# Nanobody variants against a putative Flavobacteriales endonuclease

Target, a putative endonuclease from Flavobacteriales: MIEFSEGIYTFYVYILTNKRKTVLYTGITNNLHKRLFQHSTKQNENSFTAKYNVEFLIYYEKFGWIHKAIERENEIKNFSRSKKLKLIRCTNPNLDFWNYLFEM

Starting nanobody, numbered sequentially rather than by an antibody scheme: QVQLVESGGGLVRPGGSLRLSCAASGSISSMLATGWYRQAPGKQRELVARIVRDGRLYYADSVKGRFTISRDNAKNAVYLQMNSLKPEDTAVYYCNALADGDPPKNYWGQGTQVTVSS

Co-folded model of the target and the binder:
């Protein structure tokens, strides 16, 4: 039996911010679409967290192996805020929200 | 390496129209998104309109119903039709393309001036 690999699990290390871009959150997932939806639904209209919701995607890196993604997530989590912003702004200088790339 | 060149800016009276064009040296059909930003003096650059690779469209609230973004993959170009122009639309308009990558990368044109004045 010939086995063909048609896909590779993709792991994402990602950085979120709030609307005012004052908070940075680093995470890891194998399904960024679902994860971004989960972050957005924690924003019920009456919750305290609506003011500080960290749901807007401004950066991601893709990995084929989970242990590499975990290593990178840990590395980025240890960055200072200024180092995280330097990393992000190399490719996303306006800190544009990229959630639309993962909708649907 | 993608180069973007805008054209079609100019001076126009309130209520008038302009059509901006953006010519790309690379394939725009392969970009994650293409669009237009603008920057008025003393303000931050803001997104005006975007086309996602899958065809979804975005418009800033301030331009909805007045501006229309389109693309022509065969001519490798993106357009912004600007109708019912207002003085607050005065800005330098920039073409933008977001290339797929790890991480994705933005490319910018040099900008074209749009001035809406009596």
């Amino acid at each position: 039996m010939i086995e063909f690999s048609e896909g590779i699990y993709t792991f994402y290390v990602y950085i979120l911010t709030n609307k005012r871009k004052t908070v940075l959150y680093t995470g890891i997932t194998n399904n960024l679409h679902k994860r971004l939806f989960q972050h957005s639904t924690k924003q019920n209209e009456n919750s305290f967290t609506a003011k500080y919701n960290v749901e807007f995607l401004i950066y991601y890196e893709k990995f084929g192996w989970i242990h590499k993604a975990i290593e990178r997530e840990n590395e980025i989590k240890n960055f200072s805020r200024s180092k995280k912003l330097k990393l992000i702004r190399c490719t996303n200088p306006n800190l544009d929200f990229w959630n639309y790339l993962f909708e649907m | 390496q993608v180069q973007l060149v805008e054209s079609g800016g100019g001076l126009v009276r309130p209520g008038g129209s302009l059509r901006l064009s953006c010519a790309a040296s690379g394939s725009i059909s392969s970009m994650l998104a293409t669009g237009w930003y603008r920057q008025a003096p003393g303000k931050q650059r803001e997104l005006v309109a975007r086309i996602v690779r899958d065809g979804r469209l975005y418009y800033a609230d301030s331009v909805k119903g007045r501006f229309t973004i389109s693309r022509d993959n065969a001519k490798n170009a993106v357009y912004l039709q600007m109708n019912s122009l207002k003085p607050e639309d005065t800005a330098v308009y920039y073409c933008n393309a977001l290339a797929d990558g790890d991480p994705p990368k933005n490319y910018w044109g040099q900008g074209t001036q749009v001035t809406v004045s009596s």

Every structure and every effect on binding described here was predicted by computation, and none was measured.

## 1. D102E

Binder D102, in CDR3, lay against E61 and K62 on a target strand and hydrogen-bonded to the K62 backbone. The substitution kept its negative charge and added one methylene.

The variant came out ahead of the starting design in the prediction and became the parent. E102 retained only the packing on K62, and binder W108 left target N94. However, binder P103 now reached target E61, and binder P104 formed a backbone hydrogen bond with target T91. The benefit may have come from the way these neighbouring prolines settled.

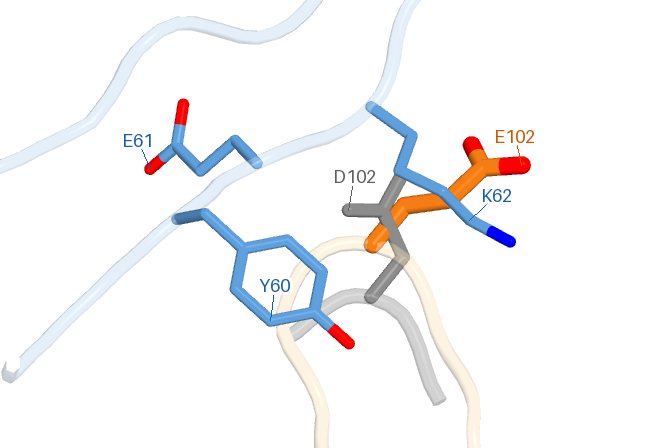
D102E beside target Y60, E61 and K62, with the old side chain gray, the new one orange and target residues blue, as in all the close-ups. In every panel, a dashed line is a polar contact in that particular model; only those that persist from model to model count as bonds in the text.

## 2. A33Y/R53F/L98I/G101D

In the parent, A33 of CDR1 rested on target Y100, and L98 of CDR3 on target W98 and L101. Binder R53, in CDR2, had no stable partner, while G101 in CDR3 only grazed target Y60 and K62.

The prediction put this variant far behind the parent, and no reliable binding position emerged. A tyrosine in the space of an alanine might have crowded the target, but any of the four substitutions could have been responsible.

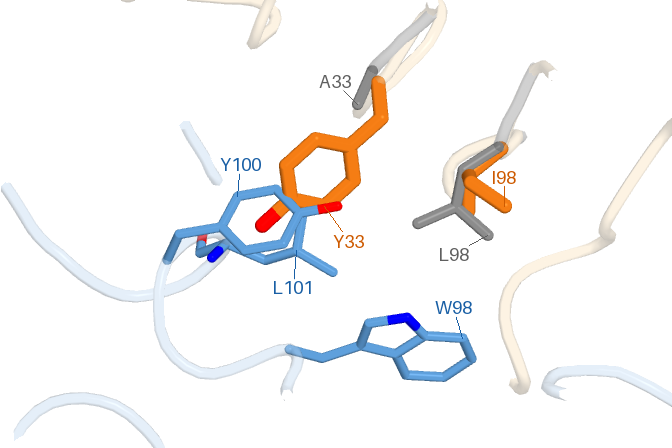
A33Y and L98I near target W98, Y100 and L101, with the variant superimposed on the parent's pose.

## 3. L32V/A33W/R53L/P103I

Binder L32 and A33, both in CDR1, touched the helical target residues L101 and Y100, respectively. Binder R53 made no lasting contact, and P103 in CDR3 sat against target Y59, E61 and T91.

This combination also fell far behind in the prediction and could not be placed on the target with confidence. Tryptophan added considerable bulk, valine shortened a hydrophobic contact, and losing proline removed a constraint on the loop. These possible costs could not be separated.

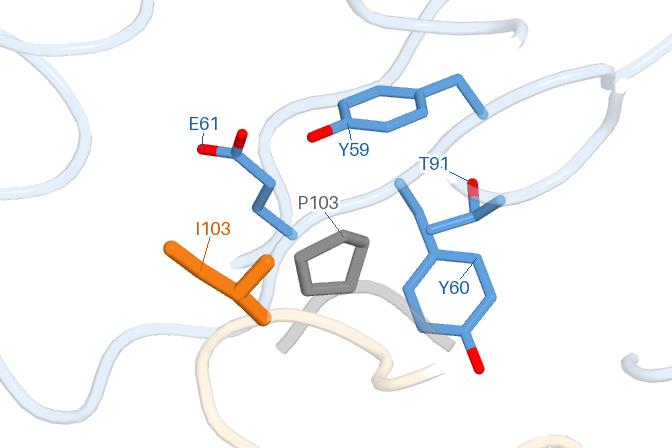
P103I with target Y59, Y60, E61 and T91.

## 4. R56Y

From CDR2, binder R56 formed a salt bridge with target E103 and a hydrogen bond to the backbone of target Y100.

With tyrosine there, the variant came out behind the parent in the prediction. Y56 found no consistent contact with the target. Arginine's long, flexible, positively charged side chain probably suited the carbonyl and carboxylate oxygens here in a way that a rigid, neutral ring could not.

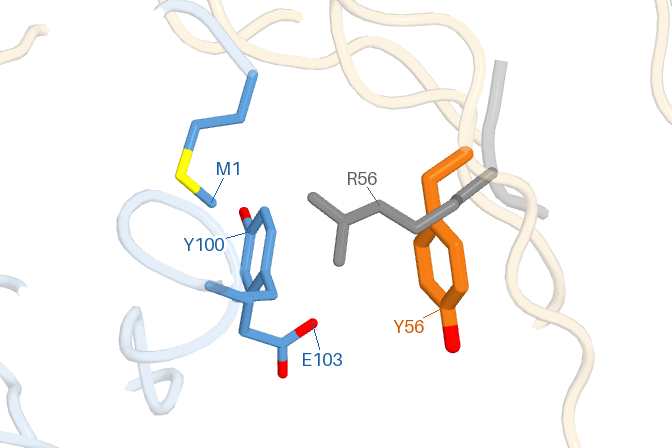
R56Y with target M1, Y100 and E103.

## 5. V52I

Binder V52, in CDR2, packed against target Y100. Isoleucine preserved its branched, hydrophobic character with one more carbon.

The prediction left variant and parent about level, so the parent stayed. I52 leaned on the same tyrosine, which suggested that there was room for the extra carbon but little to gain from it.

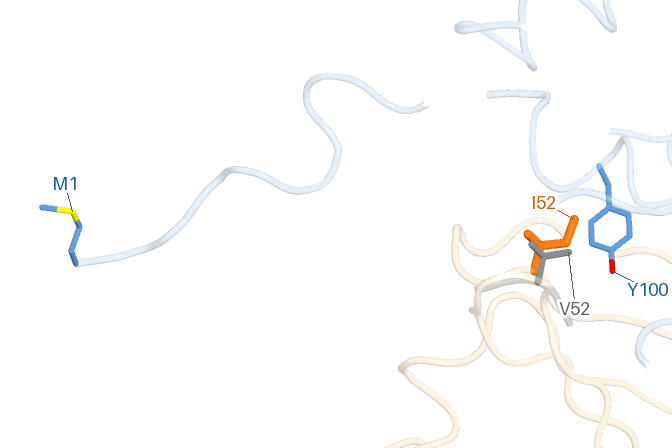
V52I with target M1 and Y100.

## 6. N106Y

Binder N106, near the end of CDR3, hydrogen-bonded to the backbone of target T91.

The tyrosine variant finished roughly even with the parent in the prediction and was not kept. The nanobody was modelled in a different pose, with Y106 packed against target I70 and E73 and hydrogen-bonded to E73. The tie therefore compared different binding arrangements and did not show that tyrosine fitted beside T91.

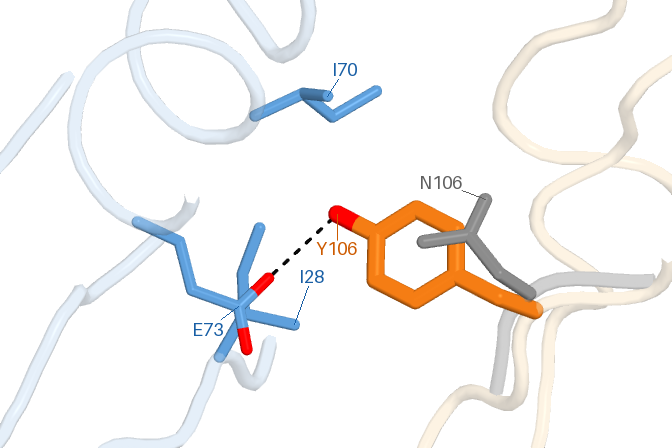
N106Y with target I28, I70 and E73, the parent superimposed on the variant's pose.

## 7. L32G

Binder L32 made a leucine-to-leucine contact with target L101. Glycine removed the side chain altogether.

That single substitution left the variant far behind in the prediction, with no dependable pose. The leucine probably supplied important hydrophobic cover for L101, although glycine may also have loosened CDR1.

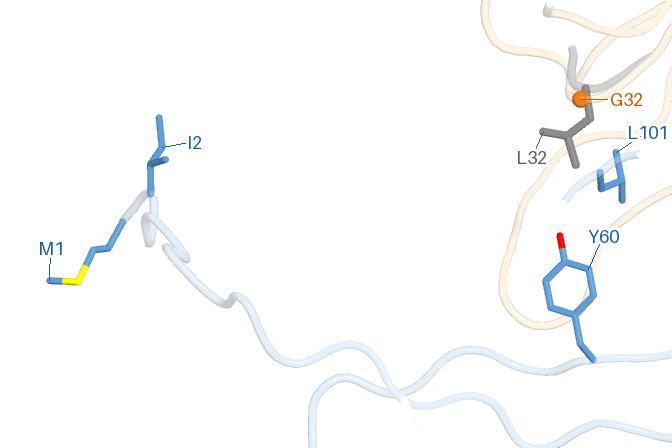
L32G with target M1, I2, Y60 and L101.

## 8. L98Y

Binder L98 lay against the hydrophobic side chains of target W98 and L101. Tyrosine introduced a larger, flatter group with a polar tip.

In the prediction, the variant trailed the parent by a wide margin, and its placement on the target was uncertain. A plausible reading was that leucine fitted this hydrophobic space closely and the ring and hydroxyl could not be accommodated.

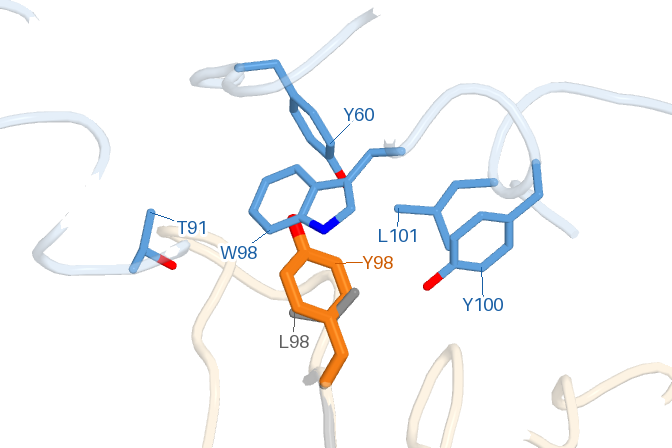
L98Y near target Y60, T91, W98, Y100 and L101, with the variant superimposed on the parent's pose.

## 9. G101A

Binder G101 made only glancing contact with target Y60 and K62. Alanine added a methyl group to this part of CDR3.

The variant came out far behind in the prediction. A101 had no stable target contact, and the pose shifted. Binder A33 lost target Y100, binder L98 lost target L101, and binder P104 lost its backbone hydrogen bond to target T91. The damage thus appeared elsewhere in the interface, and the contacts at position 101 did not explain what triggered it.

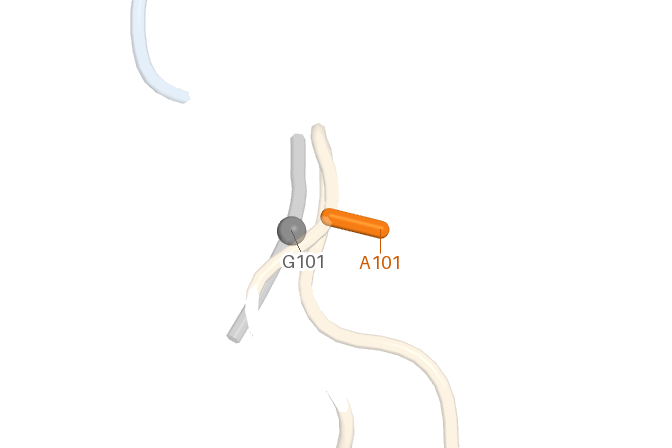
G101A, with no target residue close enough to be drawn.

## 10. V52I/Y58K/G101S/N106G

In CDR2, binder V52 touched target Y100, while Y58 had no regular partner. In CDR3, G101 brushed target Y60 and K62, and N106 hydrogen-bonded to the backbone of target T91.

Together these substitutions came out ahead in the prediction, and all four passed into the new parent. I52 still packed on Y100, neither K58 nor S101 engaged the target steadily, and G106 made a backbone-to-backbone hydrogen bond with T91. Binder K105 gained packing on T91, and binder W108 returned to target N94. Binder R56 exchanged its salt bridge with target E103 for a hydrogen bond to that residue's backbone, while binder Y37 lost its packing and hydrogen bond with target D96.

Glycine may have let the loop lie closer to T91, but no substitution could be credited individually, and V52I alone had been neutral. The presence of S101 did show that glycine was not obligatory there, at least in this combination.

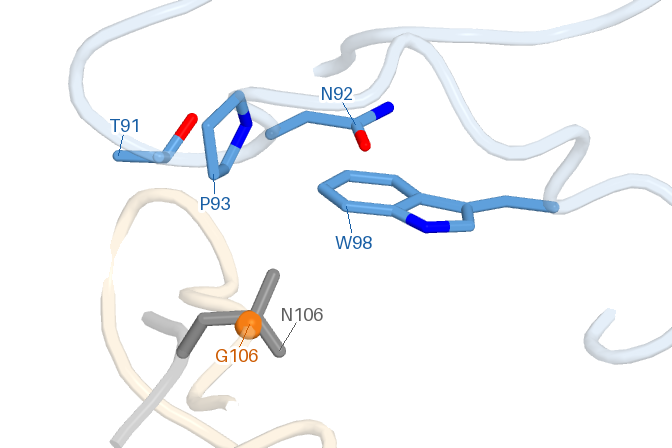
N106G with target T91, N92, P93 and W98.

## 11. K105Q

Binder K105, in CDR3, rested against target T91. Glutamine replaced its positive charge with a neutral amide.

The prediction barely distinguished the variant from the parent, and lysine was retained. Q105 kept the packing and added hydrogen bonds to the backbone of target C90 and T91, while binder E102 picked up target E61. The new bonds may have done little more than replace those the same groups would make with water.

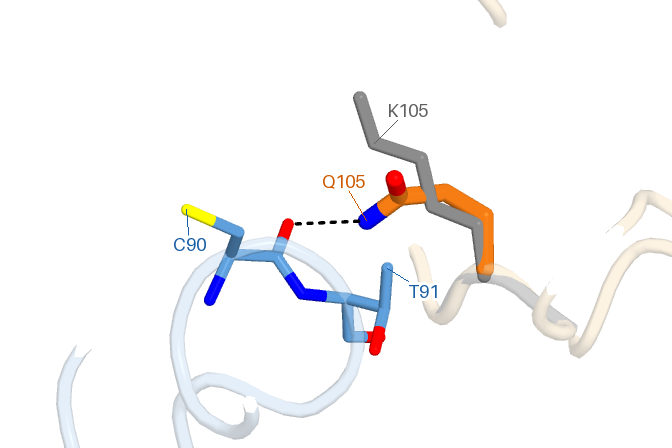
K105Q with target C90 and T91.

## 12. E102W

Binder E102 packed against target K62. Tryptophan offered a broad aromatic surface in place of the acid.

This variant fell behind the parent in the prediction. W102 still lay on K62 but gained no further partner, so the contacts gave no clear explanation. The large ring may have been awkward in this stretch of CDR3 while offering nothing in return.

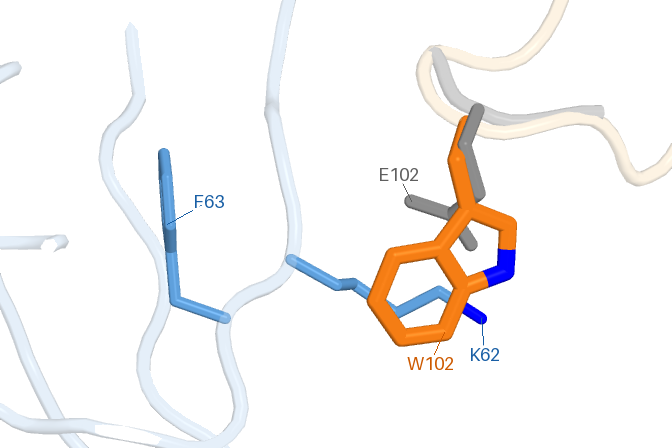
E102W with target K62 and F63.

## 13. E102S

The same binder glutamate, packed on target K62, was replaced by a short, neutral side chain bearing a hydroxyl.

Serine brought the variant out ahead in the prediction, making it the parent. S102 kept the packing and restored the hydrogen bond to the K62 backbone that the original aspartate had made. Binder P103 regained target E61 and binder P104 regained its backbone bond to target T91, while binder W108 left target N94.

The same changes at the prolines had accompanied D102E. Since aspartate had made the K62 bond yet lost to glutamate, the seating of the whole loop probably mattered more than that bond alone. A negative charge appeared unnecessary.

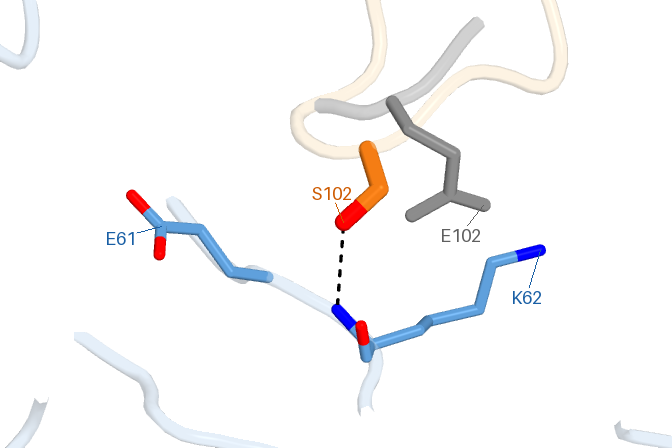
E102S with target E61 and K62.

## 14. R50Q

Binder R50, in CDR2, packed against target Y100 in the current parent. Glutamine was shorter and uncharged, but still polar.

The prediction placed the variant behind the parent. Q50 both packed on Y100 and hydrogen-bonded to it, but binder P104 and G106 lost their backbone bonds to target T91. The local gain apparently did not make up for a weaker hold by CDR3, though the link between the two sites was unclear.

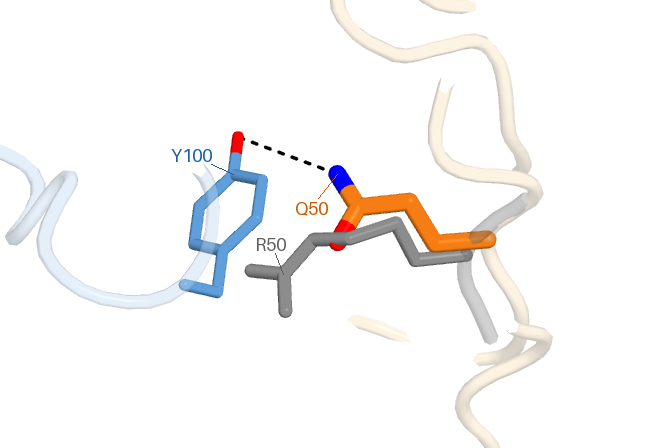
R50Q with target Y100.

## 15. R50M

Binder R50, lying against target Y100, was next replaced by methionine, which was flexible like arginine but nonpolar.

Variant and parent came out about level in the prediction, and arginine stayed. M50 maintained the packing on Y100. New contacts joined binder L32 to target I2, binder Y37 to target D96 and binder L47 to target Y100, without a clear net benefit. Taken with R50Q, this suggested that the position relied more on a long nonpolar stretch of side chain than on charge or hydrogen bonding.

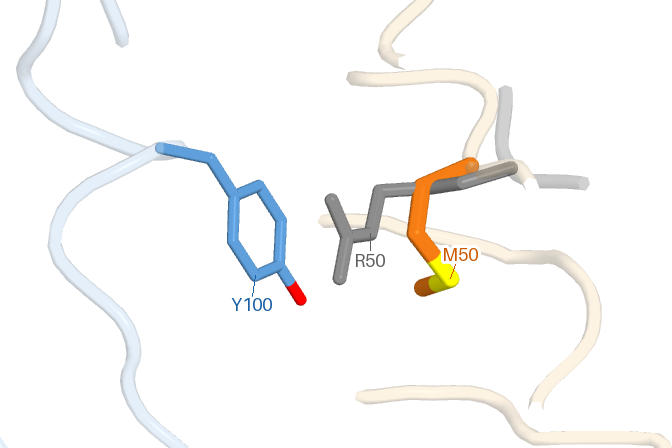
R50M with target Y100.

## 16. A33I

The methyl group of binder A33 touched target Y100. Isoleucine put a larger, branched hydrophobic group in its place.

The variant ended far behind the parent in the prediction. I33 reached both target Y100 and L101, and binder Y37 gained a hydrogen bond to target D96. Meanwhile binder L98 lost target L101, and binder P103 and G106 lost their contacts with target T91. The added bulk probably displaced CDR3, an interpretation consistent with the earlier combinations containing A33Y or A33W.

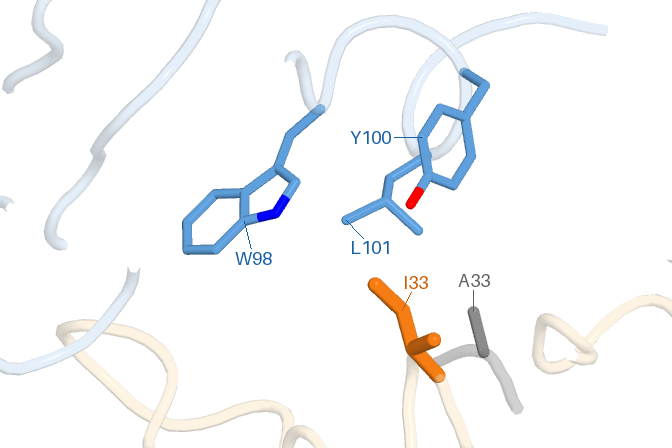
A33I with target W98, Y100 and L101.

## Final design

The best design was variant 13, which carried V52I/Y58K/G101S/D102S/N106G relative to the start. It came out far ahead of the starting nanobody in the prediction, with a confidently modelled interface.

Final sequence: QVQLVESGGGLVRPGGSLRLSCAASGSISSMLATGWYRQAPGKQRELVARIIRDGRLKYADSVKGRFTISRDNAKNAVYLQMNSLKPEDTAVYYCNALADSSPPKGYWGQGTQVTVSS

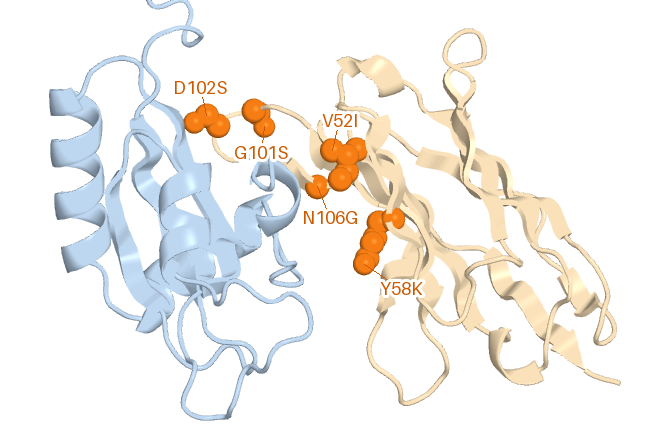
The whole final complex, with the target pale blue, the binder pale orange and side chains that differ from the start shown as orange spheres.

## What this target wants from a binder

The predictions favored closely fitted hydrophobic side chains around target W98, Y100 and L101. On the binder, that meant leucine at 32 and 98, a small alanine at 33, valine or isoleucine at 52, and arginine or methionine at 50. Arginine was preferred to tyrosine at binder 56, where it bonded to the backbone of target Y100 in the final model.

They also favored a CDR3 seated between the target's Y59–K62 strand and T91. Binder D100 formed a salt bridge with target K62, and the small, polar S102 bonded to that residue's backbone. Binder P103 packed on target Y59, E61 and T91, and P104 on target Y60 and W98. Binder P104 and G106 held T91 through backbone hydrogen bonds, with lysine or glutamine serving about equally at 105. In the framework, R45 packed on target N94 and formed a salt bridge with target D96. D100, R45 and the prolines were never varied alone, so their importance was inferred from contacts.

The predictions disfavored bulk at binder 33, aromatic rings at 56, 98 and 102, glycine at 32, glutamine at 50 and alanine at 101. Extra contacts at a substituted position did not by themselves improve predicted binding, and the variants that gained them while loosening CDR3's hold on target T91 came out behind.